# Shaping a nanobody against a helical WXG100 protein

Let's begin with a tryptophan. Its broad aromatic ring sat on one helix of our target, with hydrophobic side chains nearby and a lysine about one turn away in each direction. The protein was a WXG100 family type VII secretion target, and the binder was a nanobody.

Here is the target: MGNPDIQDLNSRAASLRSLADHIESLVDPPHTQSTQTMKTWAGPNADDVRGKLKSWRTKCSTVAKTLRVEAHKASQEAKDLQHPKK

And here is the starting nanobody: QVQLQESGGGLVQAGGSLRLSCVASGRTDSSALDVWFRQAPGKERKFVAAILRRLIAYAESVKGRFTISRDNAKNTVHLQMNSLKPEDTAVYYCHSMQFGLAEEYWGKGTQVTVSS

In silico complex, binder last:
């Protein structure tokens, strides 16, 4: 097994990024395209629905950003352990 | 409609353990993203751990000391906290994003105090 602290930090960074990507996939166009074929959100009087979905996507993006910030911290600590003078 | 209730907080000595629970009444979507956050006195609220189905992620600061889990039969998310340090002292909040409902919910928080 390699350096367990470095390996653990990089694994955690990957997990955080994977979760952020997954959250975005749940609210982004590939999933929305599948549900949008039902045309619940594309009608001419859908402005209120679009507004609510935009707010929801913003909240999800904020959570995903938080996870990516934590992933960056973990990746940076792993680099610092490899190169301590940084 | 979903209501979250945390429990399991308290005062513990450094090196000790606590198990937090977050019970969600009214949840019907097992695909929810459940997250623990914490807020130390005078600090910003920070991410601790998250679970979405089989995907689990932790903040760097809890380096293998904390374990998140979900019991879907009881609609409960747990945070097992081992090897507690004074730096873990905070109010711990559970948060749930229900993707089927496009809704988010917060618990009221539970205080964890770790004394040296």
């Amino acid at each position: 097994m390699g350096n367990p602290d470095i390996q653990d930090l990089n694994s955690r960074a990957a997990s955080l990024r994977s979760l952020a990507d997954h959250i975005e996939s749940l609210v982004d166009p590939p999933h929305t395209q599948s549900t949008q074929t039902m045309k619940t959100w594309a009608g001419p009087n859908a402005d209120d629905v679009r507004g609510k979905l935009k707010s929801w996507r913003t909240k999800c993006s904020t959570v995903a950003k938080t996870l990516r910030v934590e992933a960056h911290k973990a990746s940076q600590e792993a680099k610092d352990l490899q190169h301590p003078k940084k | 409609q979903v209501q979250l209730q945390e429990s399991g907080g308290g005062l513990v000595q450094a090196g000790g353990s606590l198990r937090l629970s977050c019970v969600a009444s009214g949840r019907t979507d097992s695909s929810a993203l459940d997250v623990w956050f914490r807020q130390a006195p005078g600090k910003e609220r920070k991410f601790v751990a998250a679970i979405l189905r089989r995907l689990i992620a932790y903040a760097e600061s809890v380096k293998g000391r904390f374990t998140i889990s979900r019991d879907n039969a009881k609609n409960t998310v747990h945070l097992q906290m081992n090897s507690l340090k004074p730096e873990d002292t905070a109010v711990y909040y559970c948060h749930s994003m229900q993707f089927g409902l496009a809704e988010e919910y917060w618990g009221k928080g539970t205080q964890v105090t770790v004394s040296s």

The structures and the effects on binding were all computational calls from structure prediction, and none was measured. Numbering runs sequentially along each chain, without an antibody scheme. Each mutant was built from, and compared with, the best design so far, which I'll call the reference.

## E104D

We start in the nanobody's CDR3 loop, where Glu104 was shortened to aspartate. It had no contacts to describe, because the starting design could not be placed reliably on the target. The mutant came out far ahead in the prediction and became the reference. Asp104 lay against the target's Lys59 and formed a salt bridge with it. Since the charge was unchanged, the shorter reach probably suited that lysine better.

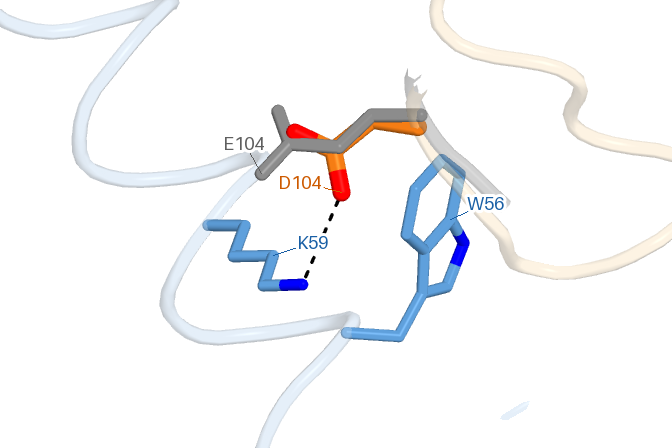
E104D near the target's Trp56 and Lys59, with the old side chain in gray, the new one in orange and target residues in blue. Throughout, dashed lines are the polar contacts of just the one model drawn; some don't hold up in repeat predictions, and the text doesn't count them.

## A59N/F99V/E103W

Before these changes, the binder's Ala59 grazed the target's Glu70, and its Glu103 formed a salt bridge with the target's Lys52. Its Phe99 rested on a hydrophobic target patch of Ile23, Leu26, Val27, Cys60 and our tryptophan, Trp56. Predicted affinity decreased sharply. No reliable pose remained, plausibly because a ring and a charge pair disappeared together, though I can't divide the blame.

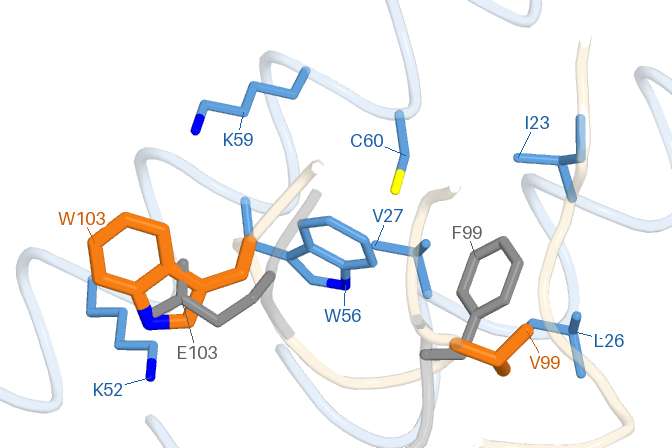
F99V and E103W laid onto the reference's pose, near the target's Ile23, Lys52 and Trp56.

## Y58W

In CDR2, Tyr58, which only brushed the target's Arg12 and Leu16, became tryptophan. This mutant came out behind in the prediction. Trp58 made a backbone hydrogen bond to the target's Arg12, and the binder's Lys63 paired with the target's Asp8. However, the binder's Phe47 and Asp104 lost their packing against the target's Glu70 and Lys59, respectively. The bigger ring may have shifted the binder at a net cost.

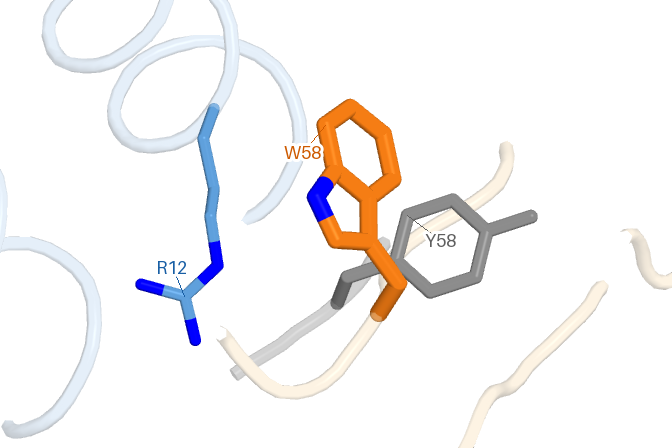
Y58W beside the target's Arg12.

## F99R

Here arginine replaced the binder's Phe99, the ring lying against the target's patch around Ile23 and Trp56. The mutant was expected to be a much weaker binder, and its position became uncertain. A charge was probably costly to bury among those nonpolar side chains.

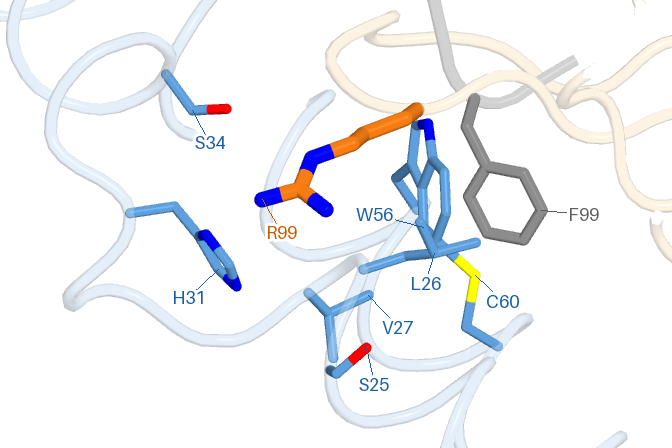
F99R with the target's Leu26, Val27, Trp56 and Cys60.

## L33K/L101R/A102T

On the binder, Leu33 in CDR1 had touched the target's Leu19 and Ile23, Leu101 had made a backbone hydrogen bond to the target's Lys52, and Ala102 had met the target's Trp56. With all three replaced, the mutant fell far behind in the prediction and had no dependable pose. Lysine facing hydrophobic residues was one suspect, but it was never tested alone.

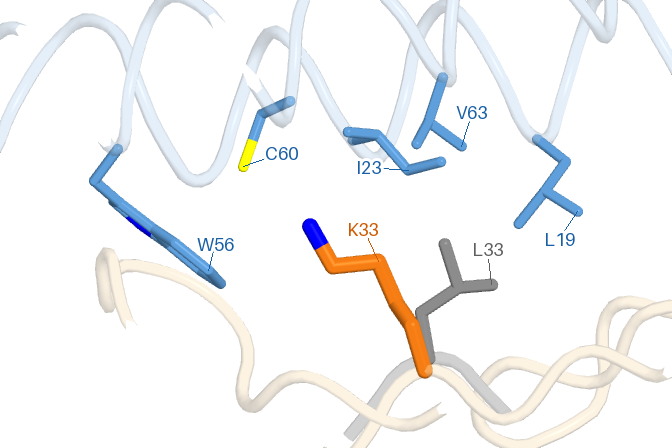
L33K laid onto the reference's pose, near the target's Leu19 and Ile23.

## A102M

Now take the binder's Ala102, a small contact on the target's Trp56, which was lengthened to methionine. Predicted affinity increased, and the change was carried forward. Met102 kept the tryptophan contact and also reached the target's Leu53, so its flexible chain likely covered hydrophobic surface beyond alanine's reach.

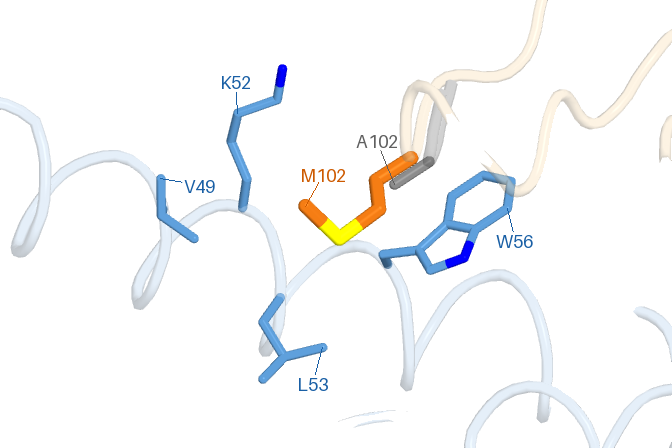
A102M beside the target's Leu53 and Trp56.

## A57V/F99M/M102G

This mutant altered the binder's Ala57, which touched the target's Leu16, along with its Phe99 and Met102, which both leaned on the target's Trp56. It came out far behind in the prediction, with no trustworthy placement. Removing a ring and a whole side chain may have left the tryptophan poorly covered, although the valine could also have contributed.

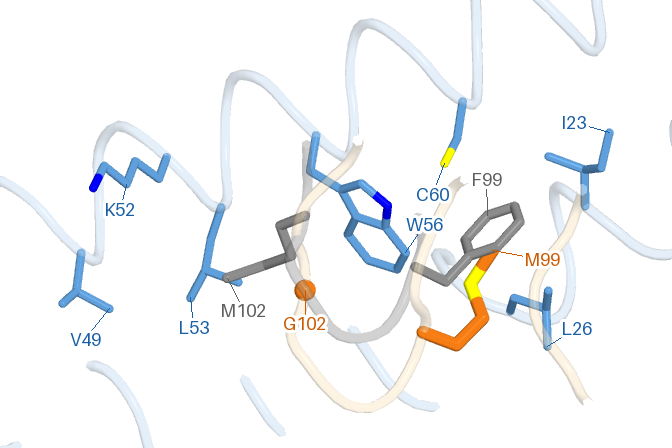
F99M and M102G around the target's Ile23, Leu53 and Trp56.

## F99L

Leucine took the place of the binder's Phe99, then in contact with the target's Ile23, Leu26, Trp56 and Cys60. Predicted affinity decreased greatly. Leu99 retained only Leu26 and Trp56, and the binder's Glu103 lost its salt bridge to the target's Lys52. Being hydrophobic was apparently not enough without the ring's size and shape.

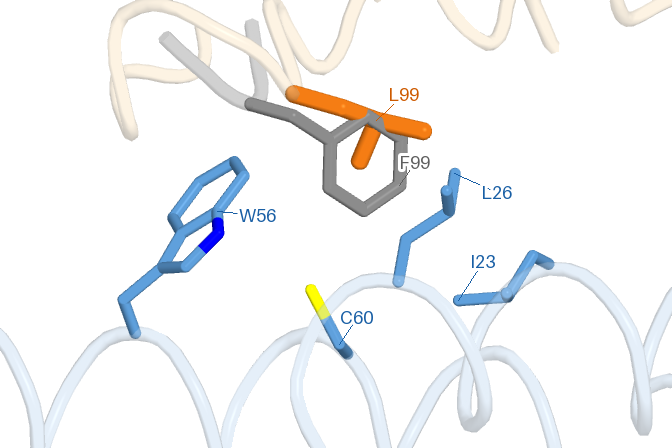
F99L among the target's Ile23, Leu26, Trp56 and Cys60.

## E103F

The binder's Glu103, the charged partner of the target's Lys52, became phenylalanine. The result was expected to be a far weaker binder. The ring only skimmed the target's Trp56, and the binder's Glu60 lost contact with the target's Leu9. A glancing aromatic contact seemed a poor exchange for a salt bridge.

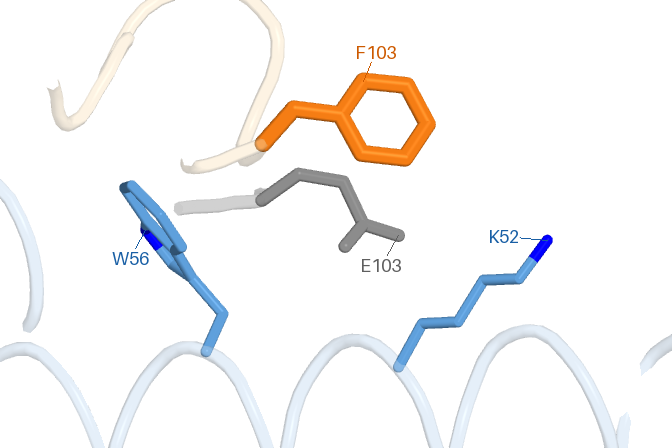
E103F near the target's Lys52 and Trp56.

## L55M/F99P/D104L

These changes spanned the binder's interface: Leu55 had lain on the target's Leu19 and His22, Phe99 on the hydrophobic patch, and Asp104 on the target's Lys59. The prediction put this mutant far behind and offered no firm pose. Proline may have distorted CDR3, and leucine could not form a salt bridge, but the effects were not separable.

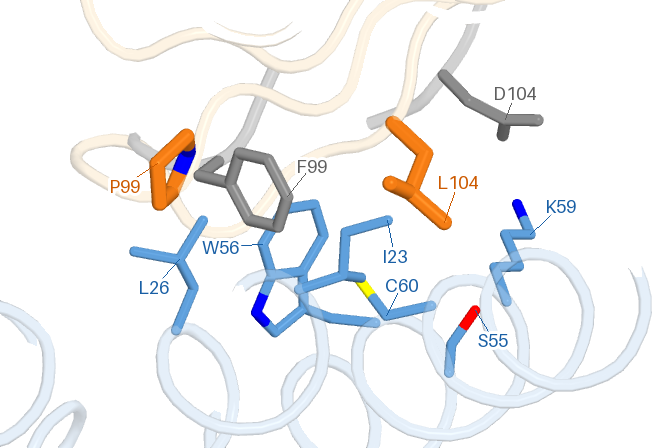
F99P and D104L with the target's Ile23, Trp56 and Lys59.

## L52Y/I56L/Y58L

All three changes fell in CDR2. There, Leu52 had contacted the target's Leu19 and His22, while Ile56 had grazed the target's Ser15, and Tyr58 the target's Arg12 and Leu16. Predicted affinity decreased steeply. Yet Tyr52 kept the old partners and added the target's Leu26, and the light touches persisted. The contacts didn't explain this result.

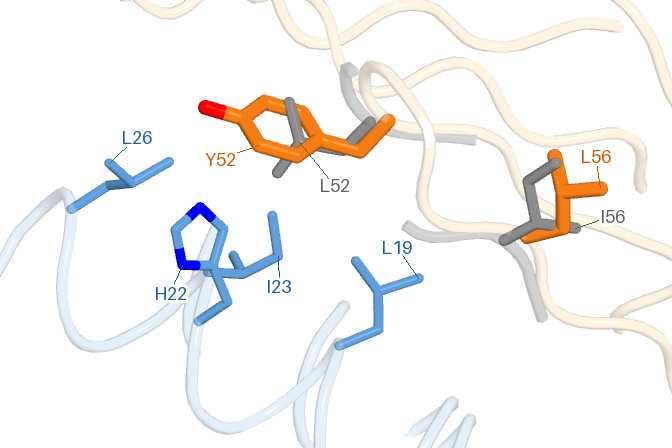
L52Y and I56L with the target's Leu19, His22 and Leu26.

## D104Q

Glutamine replaced the binder's Asp104, which had been paired with the target's Lys59. The mutant landed far behind in the prediction. Gln104 made only faint contact with the target's Trp56 and Lys59. Recall that glutamate also fared poorly here, so both negative charge and short length seemed to matter.

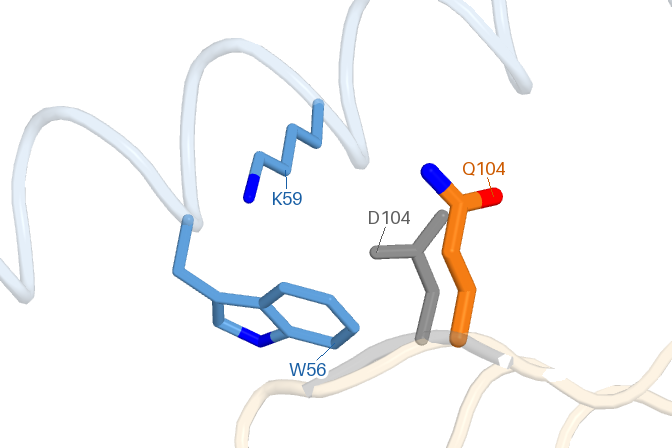
D104Q beside the target's Trp56 and Lys59.

## L33F/A57I/M102W

Three binder side chains grew: Leu33 on the target's Leu19 and Ile23, Ala57 on the target's Leu16, and Met102 on the target's Leu53 and Trp56. This was expected to be a much weaker binder. On the target surface, Phe33 traded Leu19 for Val63, Ile57 added Leu19, and Trp102 added Val49. But the binder's framework lost contacts, from Phe47 to the target's Leu16 and Leu67 and from Glu60 to the target's Leu9. Perhaps the combined bulk propped the framework away.

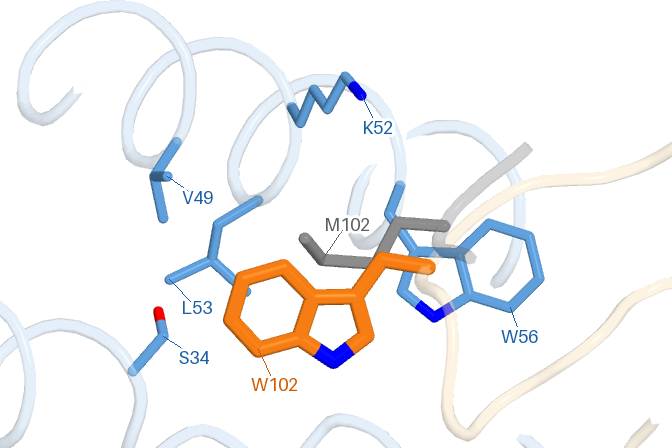
M102W near the target's Val49, Leu53 and Trp56.

## L33A/L55E/M97L

The binder's Leu33 had touched the target's Leu19 and Ile23, its Leu55 the target's Leu19 and His22, and its Met97, in CDR3, the target's Trp56, Lys59, Cys60 and Val63. The mutant came out ahead in the prediction and became the reference.

Ala33 kept the target's Ile23, Glu55 hydrogen-bonded to the target's Ser18 and His22, and Leu97 exchanged the target's Lys59 for Ile23. Meanwhile, the binder's Phe99 left the target's Cys60, and its Lys63 approached the target's like-charged Arg12. The new hydrogen bonds and repacking may have outweighed those costs, though no single change could take the credit.

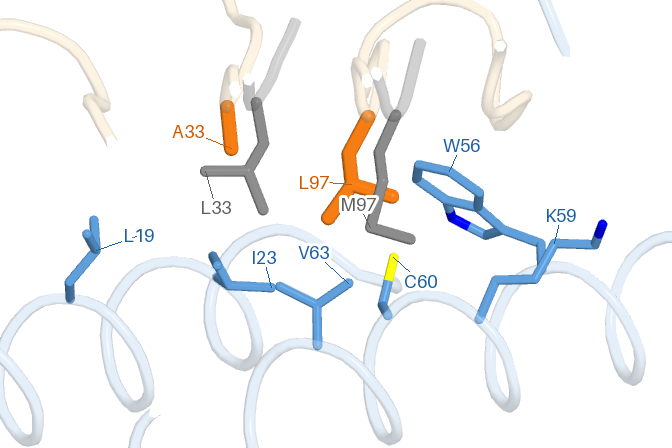
M97L and L33A among the target's Leu19, Ile23, Trp56 and Val63.

## A33M/A50E/L97I

In the new reference, Ala33 and Leu97 shared the target's Ile23, while Ala50 in CDR2 lightly touched the target's Leu19 and Leu67. Changing all three brought a large decrease in predicted affinity and left no convincing pose. Crowding near Ile23, or a charge beside the leucines, could have been responsible.

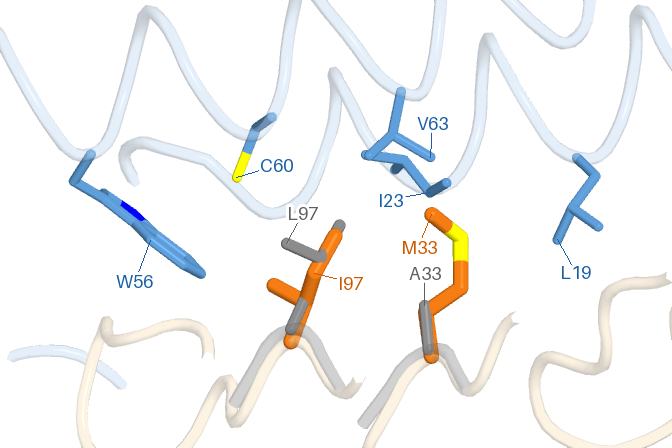
L97I and A33M laid onto the reference's pose, near the target's Ile23, Trp56 and Val63.

## A59R/L97I/F99N

The binder's Ala59 had just reached the target's Glu70, and its Leu97 and Phe99 had both pressed against the target's Ile23 and Trp56. This mutant finished far behind in the prediction and could not be placed with confidence. Polar asparagine on the hydrophobic patch was a likely cause, though it was not isolated.

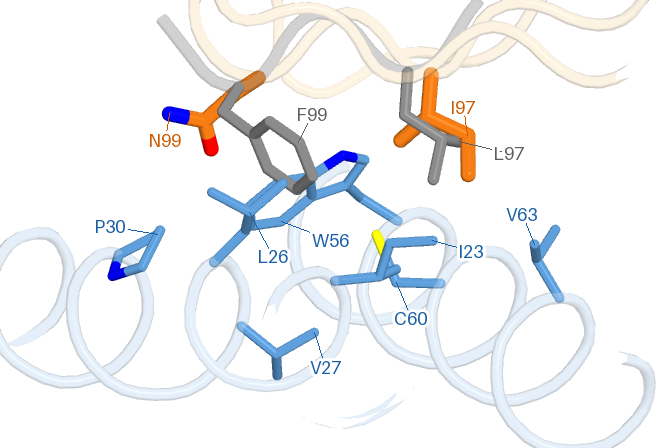
L97I and F99N with the target's Ile23, Leu26, Trp56 and Val63.

## L101I

Leu101 in CDR3, by now without a consistent target contact, became isoleucine. Predicted affinity was essentially unchanged, and the reference stayed. Ile101 found no lasting partner either, which probably explained the tie, although a salt bridge appeared between the binder's Glu60 and the target's Arg12.

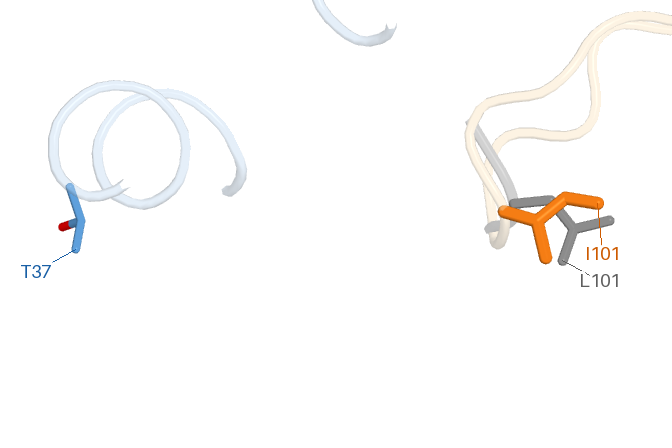
L101I with the target's Thr37.

## F99L

Leucine was tried in place of the binder's Phe99 again, this time with the ring touching the target's Ile23, Leu26 and Trp56. The mutant was expected to be a weaker binder. The binder's Leu99 and Leu97 both lacked contact with Ile23, suggesting that the ring also helped seat its neighbour.

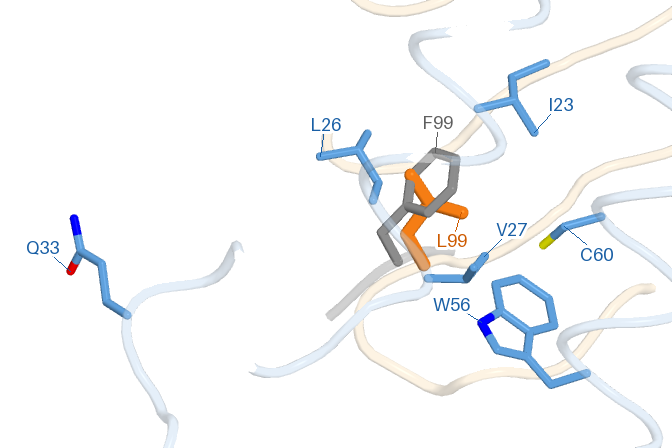
F99L beside the target's Ile23, Leu26 and Trp56.

## L101Q

The binder's Leu101, still without a regular partner on the target, became glutamine. The mutant came out about level in the prediction and was not kept. Gln101 made no persistent contact, so polarity here appeared to matter little.

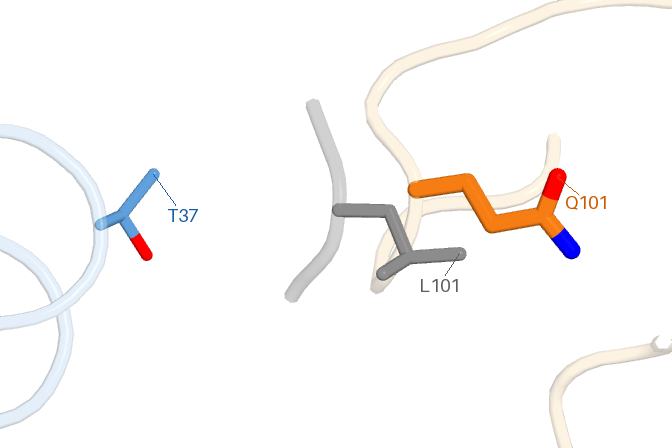
L101Q with the target's Thr37.

## L33A/L55E/M97L/A102M/E104D

The best design overall carried these five changes. It came out far ahead of the start in the prediction, with a confidently modelled interface.

Here is its sequence: QVQLQESGGGLVQAGGSLRLSCVASGRTDSSAADVWFRQAPGKERKFVAAILRREIAYAESVKGRFTISRDNAKNTVHLQMNSLKPEDTAVYYCHSLQFGLMEDYWGKGTQVTVSS

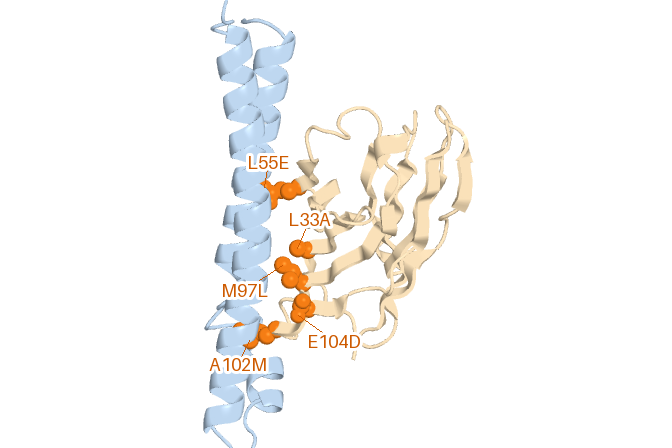
The whole final complex, with the target in pale blue, the binder in pale orange and the side chains that differ from the start as orange spheres.

So what did this target want from a binder? The predictions favored hydrophobic CDR3 side chains around the target's Trp56 and Ile23: leucine at binder position 97, methionine at 102 and, most consistently, phenylalanine at 99. Beside them, they favored acids facing the target's lysines, with the binder's Glu103 meeting Lys52 and its shorter Asp104 meeting Lys59.

Further along, the favored binder set a small Ala33 against the target's Ile23 and a hydrogen-bonding Glu55 against the target's Ser18 and His22, though these and Leu97 were only introduced together. Its Phe47, Leu52 and Ala57 supplied nonpolar packing around the target's Leu16 and Leu19, while its position 101 tolerated isoleucine or glutamine.

The predictions disfavored giving up the ring at binder position 99, putting charge on the hydrophobic patch, removing the acid at binder position 103 or 104, and enlarging several packed side chains at once.